Edits to a minibinder against a jacalin-type lectin domain

The target was a jacalin-type lectin domain-containing protein from Ceratobasidium sp. AG-Ba.

Target sequence: MEPTPAISALYGGGRSPEAMGQPYDDMGELGPRLDTKHPIESLSVSWGNVIDGISITYRLKNNETLKKEHGSQTGPGRKIDTITLEPTENIIEVSGVQGESLEHSDWGCQVTRLSFTIFDYATGLTRSVGMLGAGKQLDQESRQDILVRGPLAGLKGISNDKASLVGLNTVQFYTLSPV

Starting binder: MAITEEERRRLQRELDRGADEAAASGDRRLARRFLAGLSKLMVLALFARSDGAPEFIFEGIKRSLEETKEAWERSR

In silico complex, binder last:
């Protein structure tokens, strides 16, 4: 019996339709093949003032891995942070901020900051990576918090993978529940 | 000794109740602490279906629950 995925609220999405990009659904594509004990091997976040893109390496049931890249992965002046998970580690919380930049109204609402809490069930210890994203000049009236709980299992959204920056556009987080 | 499925489900209900009560009181930080416990328990449930979970991890979650309840009572 396989765990049932749940999906978070949609975050971001303020770019014009022409700049949004294409839909992706990693759980829809990989779900049956995913190693549900520890579905994520690594996750990399490319960021500047906002979260520009995410890449994620999934672990499959047959011990293979598959990398998915969503949004802008590299660019001048961008920072990249990589979370590599041990087989006993899971991301159990994604927190952050979305909102509009006062200096970039054409971007609309974007994910501006993310933080990840990682739990190791072999040791009982947690660790955090983040806050990623500078979030400068945030319009405080547009601010909304991001909070997603549960073992993270995958990503869904709309991204412009050819954009040099601000290519993430939207993201939703899949989490797993035991059955 | 490994925790039973019945005891695991009871702990889940306690953490759910704590999160709901903390949220109803408007204490978002406290509610997040209860929810963190739930997330850990979900990871352990996935592990326990395959390999069993070390008993000390479940005891750690129970201790965290009690500490969180005490903190809530002190903040009231």
């Amino acid at each position: 019996m396989e765990p049932t995925p749940a999906i978070s609220a949609l975050y971001g999405g303020g770019r014009s339709p022409e700049a949004m990009g294409q839909p992706y659904d990693d759980m829809g594509e990989l779900g049956p093949r995913l190693d549900t004990k520890h579905p994520i091997e690594s996750l990399s976040v490319s960021w500047g003032n906002v979260i520009d893109g995410i890449s994620i390496t999934y672990r499959l049931k047959n011990n293979e891995t598959l990398k998915k890249e969503h949004g802008s992965q590299t660019g001048p002046g961008r920072k990249i942070d990589t979370i590599t998970l041990e087989p006993t580690e899971n991301i159990i919380e994604v927190s952050g901020v979305q909102g509009e930049s006062l200096e970039h109204s054409d971007w609309g609402c974007q994910v501006t900051r993310l933080s990840f809490t990682i739990f190791d069930y072999a040791t009982g210890l947690t660790r955090s990576v983040g806050m990623l994203g500078a979030g400068k000049q945030l319009d405080q009236e547009s601010r909304q918090d991001i909070l997603v709980r549960g073992p993270l299992a995958g990503l869904k959204g709309i991204s412009n993978d050819k954009a040099s920056l601000v290519g993430l556009n939207t993201v939703q987080f899949y989490t797993l529940s035991p059955v | 000794m490994a925790i039973t499925e019945e005891e695991r489900r009871r702990l889940q209900r306690e953490l759910d109740r704590g999160a709901d009560e903390a949220a109803a009181s408007g204490d978002r930080r406290l509610a997040r602490r209860f929810l963190a416990g739930l997330s850990k328990l979900m990871v352990l449930a996935l592990f326990a279906r395959s390999d069993g979970a070390p008993e000390f991890i479940f005891e750690g979650i129970k201790r965290s629950l009690e500490e969180t309840k005490e903190a809530w009572e002190r903040s009231r």

Nothing here was measured; the structures and the effects on binding are all computed predictions.

The first trial made four edits to the starting binder: S to D at position 39, K to L at 40, M to F at 42 and R to I at 49. On the binder's second helix, S39 had hydrogen-bonded to the backbone of target I92 and G150, K40 had lain against target I92 and F119, and M42 against target P151 and P178. R49, in the following loop, had no steady partner. The variant was predicted to bind far less strongly than the parent and was dropped. It had no reliable pose. A carboxylate pressed against backbone may have been costly at 39, but no edit could be blamed individually.

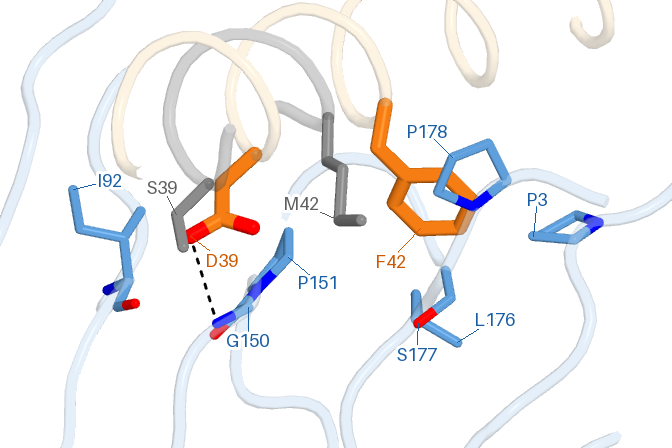
The M to F edit at 42 and S to D at 39 near target I92, G150, P151 and P178, with old side chains gray, new ones orange and target residues blue. Dashes in these pictures mark polar contacts in a single prediction; the text follows the consensus of the predictions, so the two can differ.

The second trial changed A to V at position 45, R to Y at 49, S to E at 50 and P to V at 54. Binder A45 had rested on target P178, while S50 only grazed target K37, P54 grazed target Y121 and R49 made no lasting contact. With these edits the binder was predicted to grip the target worse, and the parent stayed. The placement was too uncertain to read contacts from. A branched valine may fit poorly at 45, though that was never tested alone.

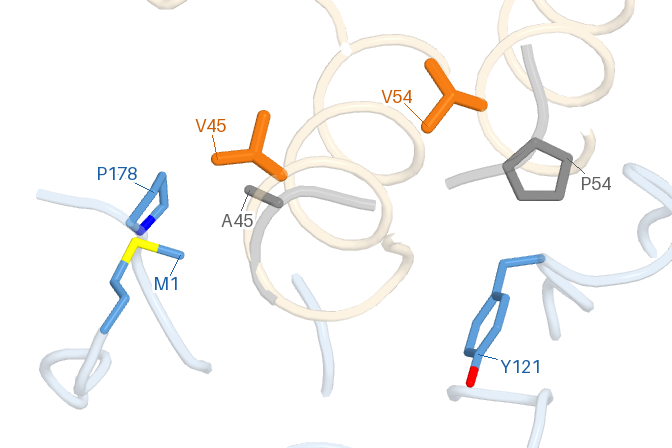
The A to V edit at 45 and P to V at 54, with target M1, Y121 and P178.

The third trial changed F to T at position 56, in the third helix, where the phenyl ring had leaned on target T123. The modelled interface became neither stronger nor weaker, and the edit was not kept. The threonine made no steady contact, and elsewhere binder R32 no longer sat close to the like-charged target R149. The ring's contact with T123 was probably worth little.

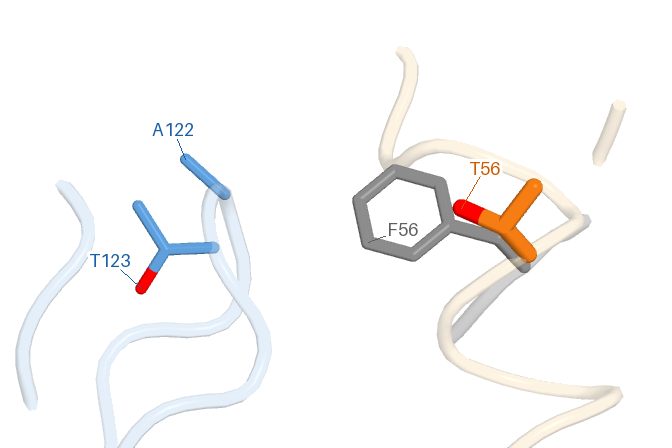
The F to T edit at 56, with target A122 and T123.

The fourth trial combined R to E at position 28, L to F at 35, K to F at 40 and I to M at 57. Binder R28 had brushed target D145, L35 had lain along target R149, K40 had touched target I92 and F119, and I57 had met target Y121 and T123. Predicted binding moved downward, so the parent was retained. No dependable pose emerged. Two new rings on the binding helix could have crowded it, but that remained a guess.

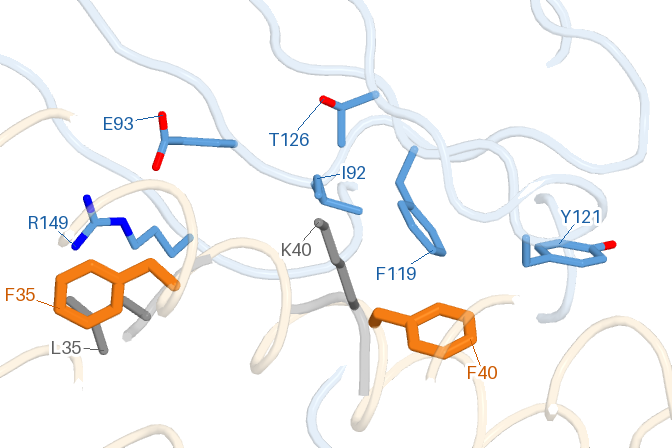
The K to F edit at 40 and L to F at 35, with target I92, F119, T126 and R149.

The fifth trial changed K to F at position 40, M to S at 42, V to T at 43 and F to L at 47. Binder K40 and M42 had the partners already described, V43 had nestled among target N90, F119, Y121 and P151, and F47 had reached target K37 and Y121. Computed binding was much worse than the parent's, and the set was discarded. The variant could not be placed with confidence. Serine and threonine put hydroxyls against a largely nonpolar patch, which may have contributed.

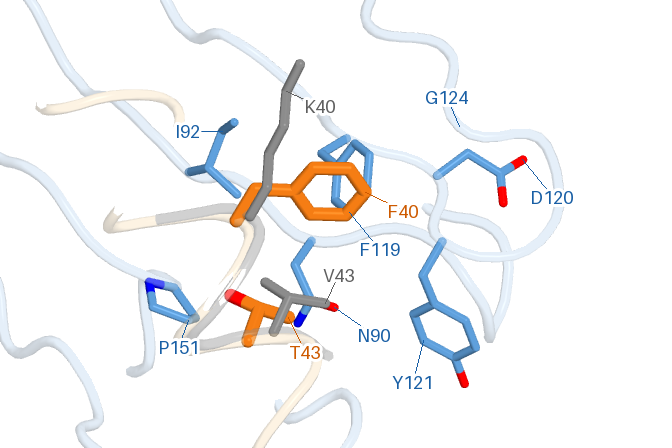
The V to T edit at 43 and K to F at 40, with the variant laid onto the parent's pose beside target N90, F119, Y121 and P151.

The sixth trial changed L to F at position 35, S to N at 39, K to F at 40 and F to P at 56. The old residues had touched, respectively, target R149, the I92 and G150 backbone, I92 and F119, and T123. The predicted effect on target engagement was a large reduction, and the starting binder remained the parent. Again the pose was unresolved. Three side chains grew along one helix while a proline entered another, so either crowding or backbone strain was plausible.

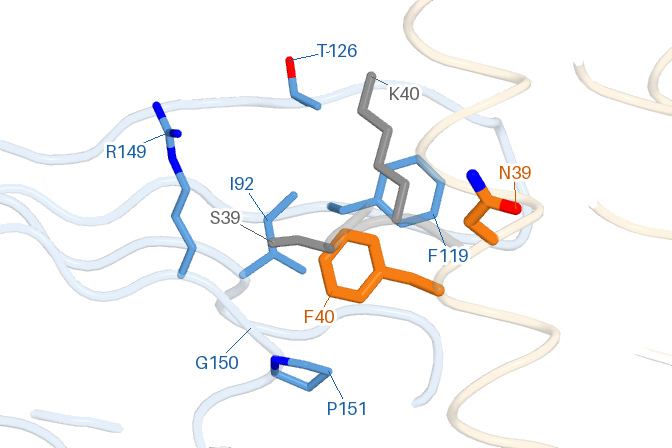
The K to F edit at 40 and S to N at 39, with target I92, F119, R149 and G150.

The seventh trial changed R to Y at position 8, R to E at 32, F to R at 56 and I to T at 57. Binder R8, in the first helix, had skimmed target P178. R32 had formed a salt bridge with target E93, lain on target L147 and hydrogen-bonded to the backbone of target R149, close to that residue's positive charge. F56 and I57 had shared target T123, with I57 also on Y121. This variant was predicted to bind more strongly and became the parent.

Binder T57 now hydrogen-bonded to the backbone of target Y121 while still resting against that residue. E32 just reached target R149, R56 just reached target A122, and Y8 had no steady contact. Binder S50 gained a hydrogen bond to target K37, and S39 lost its bond to target G150. The threonine's bond and the removal of like charge near R149 were both plausible benefits, but could not be separated. The salt bridge was evidently dispensable in this combination.

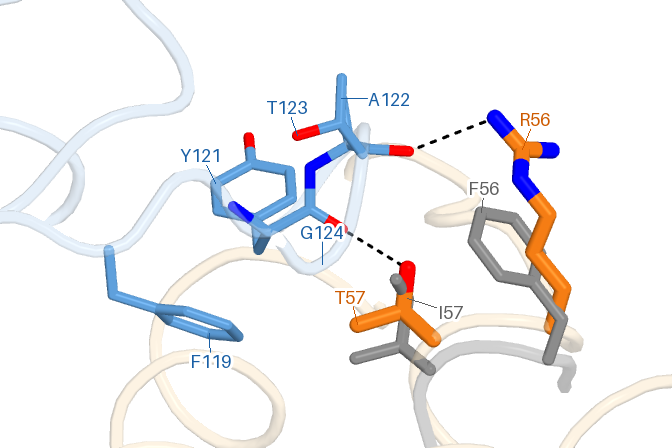
The I to T edit at 57 and F to R at 56, with target Y121, A122, T123 and G124.

The eighth trial changed V to L at position 43, the binder residue surrounded by target N90, F119, Y121 and P151. With leucine the modelled grip was far worse, and valine stayed. No trustworthy pose was found. Since leucine is also hydrophobic and suits a helix, the likely problem was shape: the site seemed to have no room for a longer side chain.

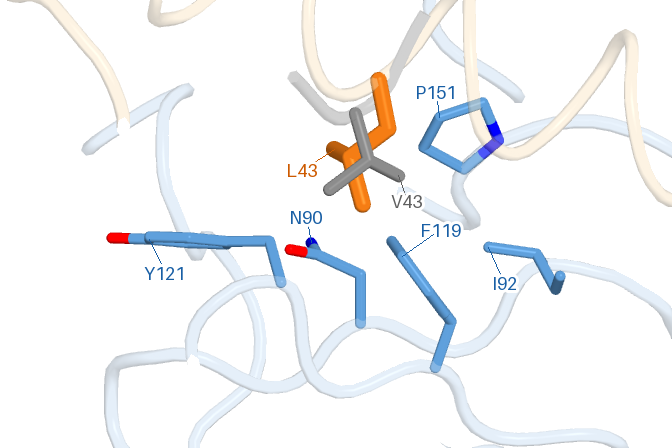
The V to L edit at 43, with target N90, I92, F119, Y121 and P151.

The ninth trial changed A to G at position 48, in the loop after the second helix, where the alanine had pressed on target Y121. The interface was predicted to become stronger, and the glycine was carried forward. It made only glancing contact with Y121, so added packing did not explain the gain. Glycine may have let the loop turn more easily beside the tyrosine.

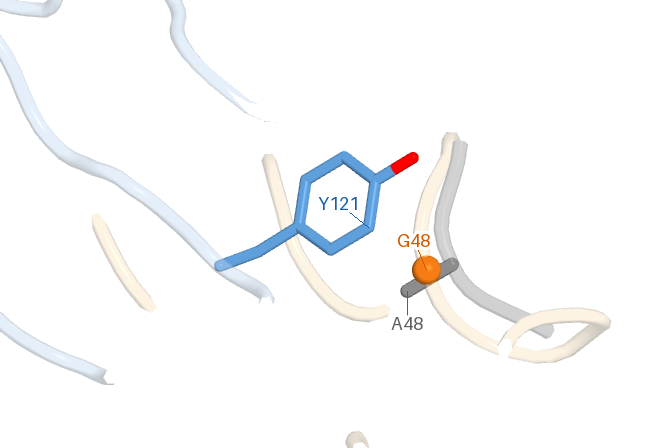
The A to G edit at 48, with target Y121.

The tenth trial changed K to Y at position 40, where the parent's lysine lay on target F119. Predicted binding moved sharply downward, and the edit was rejected. The tyrosine found no steady partner and the pose shifted. Binder V43 lost target N90, Y121 and P151, while binder E5 and Y8 picked up target V179, and Y8 also P178. The rigid ring probably could not fit where the flexible lysine had, and the new peripheral contacts did not appear to compensate.

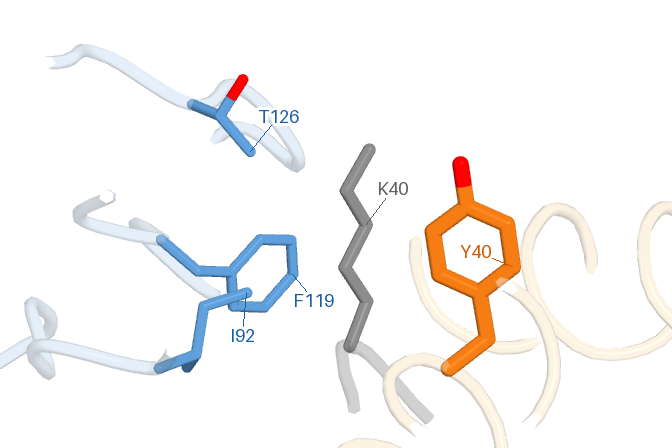
The K to Y edit at 40, with target I92, F119 and T126.

The eleventh trial changed D to W at position 51, a loop residue that had sat against target Y121. Computed binding was far below the parent's, so the aspartate stayed. The tryptophan made no lasting contact. Binder F47 lost target N90, P151 and L176, although binder A45 gained target P178 and L46 gained target P151. The substitution seemed to have rearranged the loop and unseated F47.

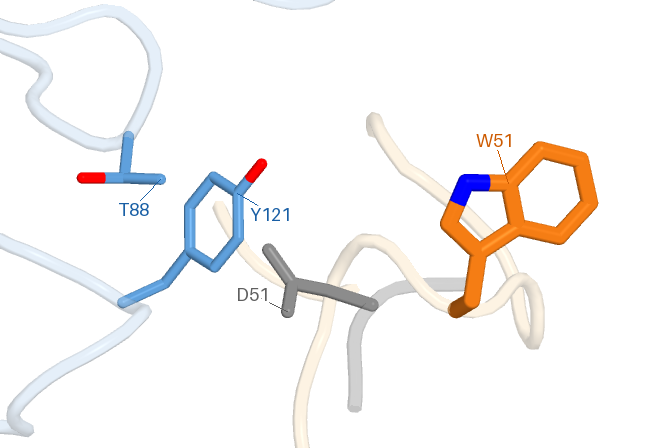
The D to W edit at 51, with target T88 and Y121.

The twelfth trial changed L to D at position 35, L to M at 44, L to V at 46 and S to E at 50. Binder L35 had lain on target R149, L44 had grazed target Y121, L46 had covered target P3, S177 and P178, and S50 had hydrogen-bonded to target K37. Predicted engagement was greatly reduced, and none of the edits was kept. There was no reliable pose to inspect. Placing acids near R149 and K37 did not rescue the set, and shortening L46 may have cost nonpolar contact.

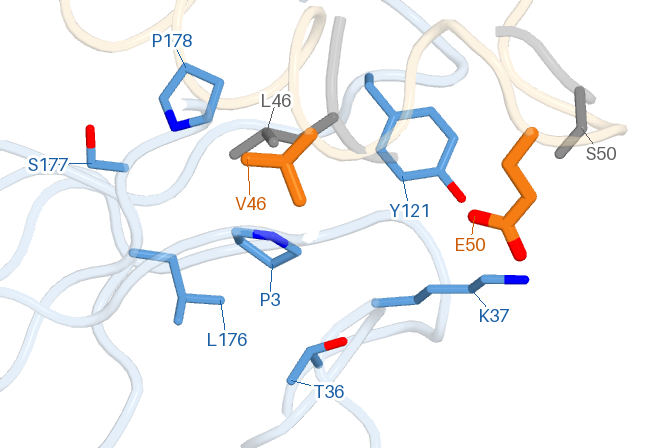
The L to V edit at 46 and S to E at 50, with target P3, K37, S177 and P178.

The thirteenth trial changed G to I at position 37 of the binder, a second-helix residue with no steady target contact. The variant was predicted to bind far more strongly and became the parent. The isoleucine did not settle on the target either. Instead binder E5 and Y8 came onto target M1, Y8 also met target P178, and binder S50 lost its bond to target K37. The effect was presumably indirect: replacing a mid-helix glycine could have steadied the helix or improved the binder's internal packing.

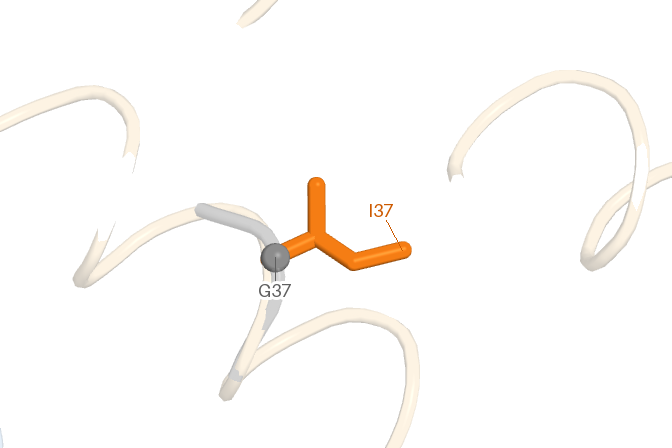
The G to I edit at binder position 37, with no target residue near enough to be drawn.

The fourteenth trial changed K to F at position 40, this time alone. In this parent the lysine touched target I92 and F119. The modelled grip was worse, and lysine was retained. The phenyl ring kept both partners and added target T126, but binder T57 lost its packing and backbone hydrogen bond with target G124. As with tyrosine, a ring here seemed to disturb the seating of other residues, outweighing any local gain.

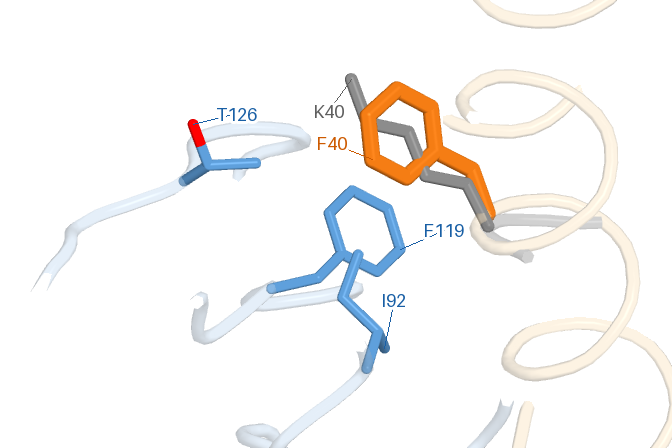
The K to F edit at 40, with target I92, F119 and T126.

The fifteenth trial changed P to W at position 54, near the start of the third helix, where the proline had rested on target Y121. The interface was predicted to become stronger, and the edit was kept. The tryptophan only brushed Y121, so the contacts did not explain the improvement. A change in how that helix began was one possibility.

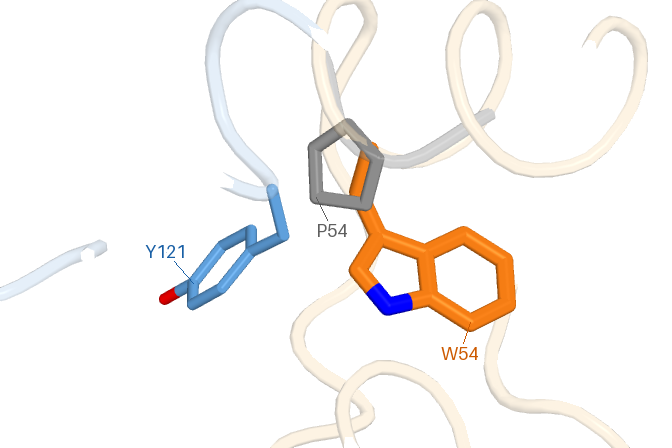
The P to W edit at 54, with target Y121.

That variant was the best overall, with a confidently modelled interface and predicted binding far better than the start's. It carried R to Y at 8, R to E at 32, G to I at 37, A to G at 48, P to W at 54, F to R at 56 and I to T at 57.

Final binder: MAITEEEYRRLQRELDRGADEAAASGDRRLAERFLAILSKLMVLALFGRSDGAWERTFEGIKRSLEETKEAWERSR

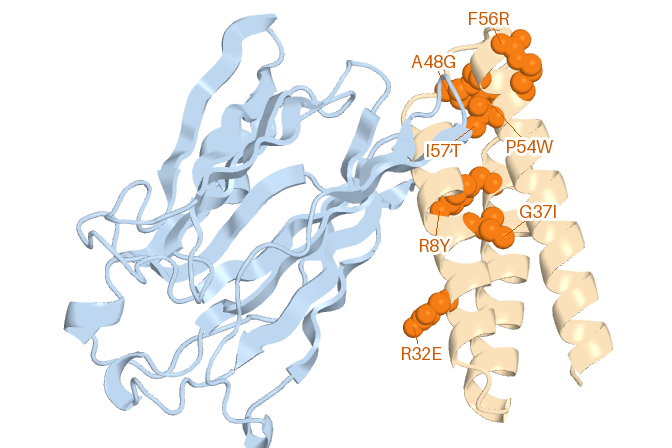
The whole final complex, with the target pale blue, the binder pale orange and side chains that differ from the start as orange spheres.

For this target, the predictions favored a closely fitted, mostly nonpolar helix face. At its center, binder position 43 wanted a compact valine among target N90, F119, Y121 and P151, and position 40 preferred flexible lysine to an aromatic ring over target F119. Around these, binder M42, A45 and L46 covered the target's proline-rich patch of P3, P151 and P178, L44 met F119 and Y121, F47 met T36, K37 and N90, small S39 sat on I92, and L35 lay along R149. None of those was edited alone, so their exact requirements were less certain. At the edges, the favored design had threonine at 57 bonding to the target Y121 backbone and tyrosine at 8 on target M1 and P178.

The predictions also favored isoleucine at binder position 37, glycine at 48 and tryptophan at 54, none of which added direct packing of its own. They argued against lengthening the side chain at 43, putting rings at 40 or tryptophan at 51, and changing several central residues of the binding helix at once.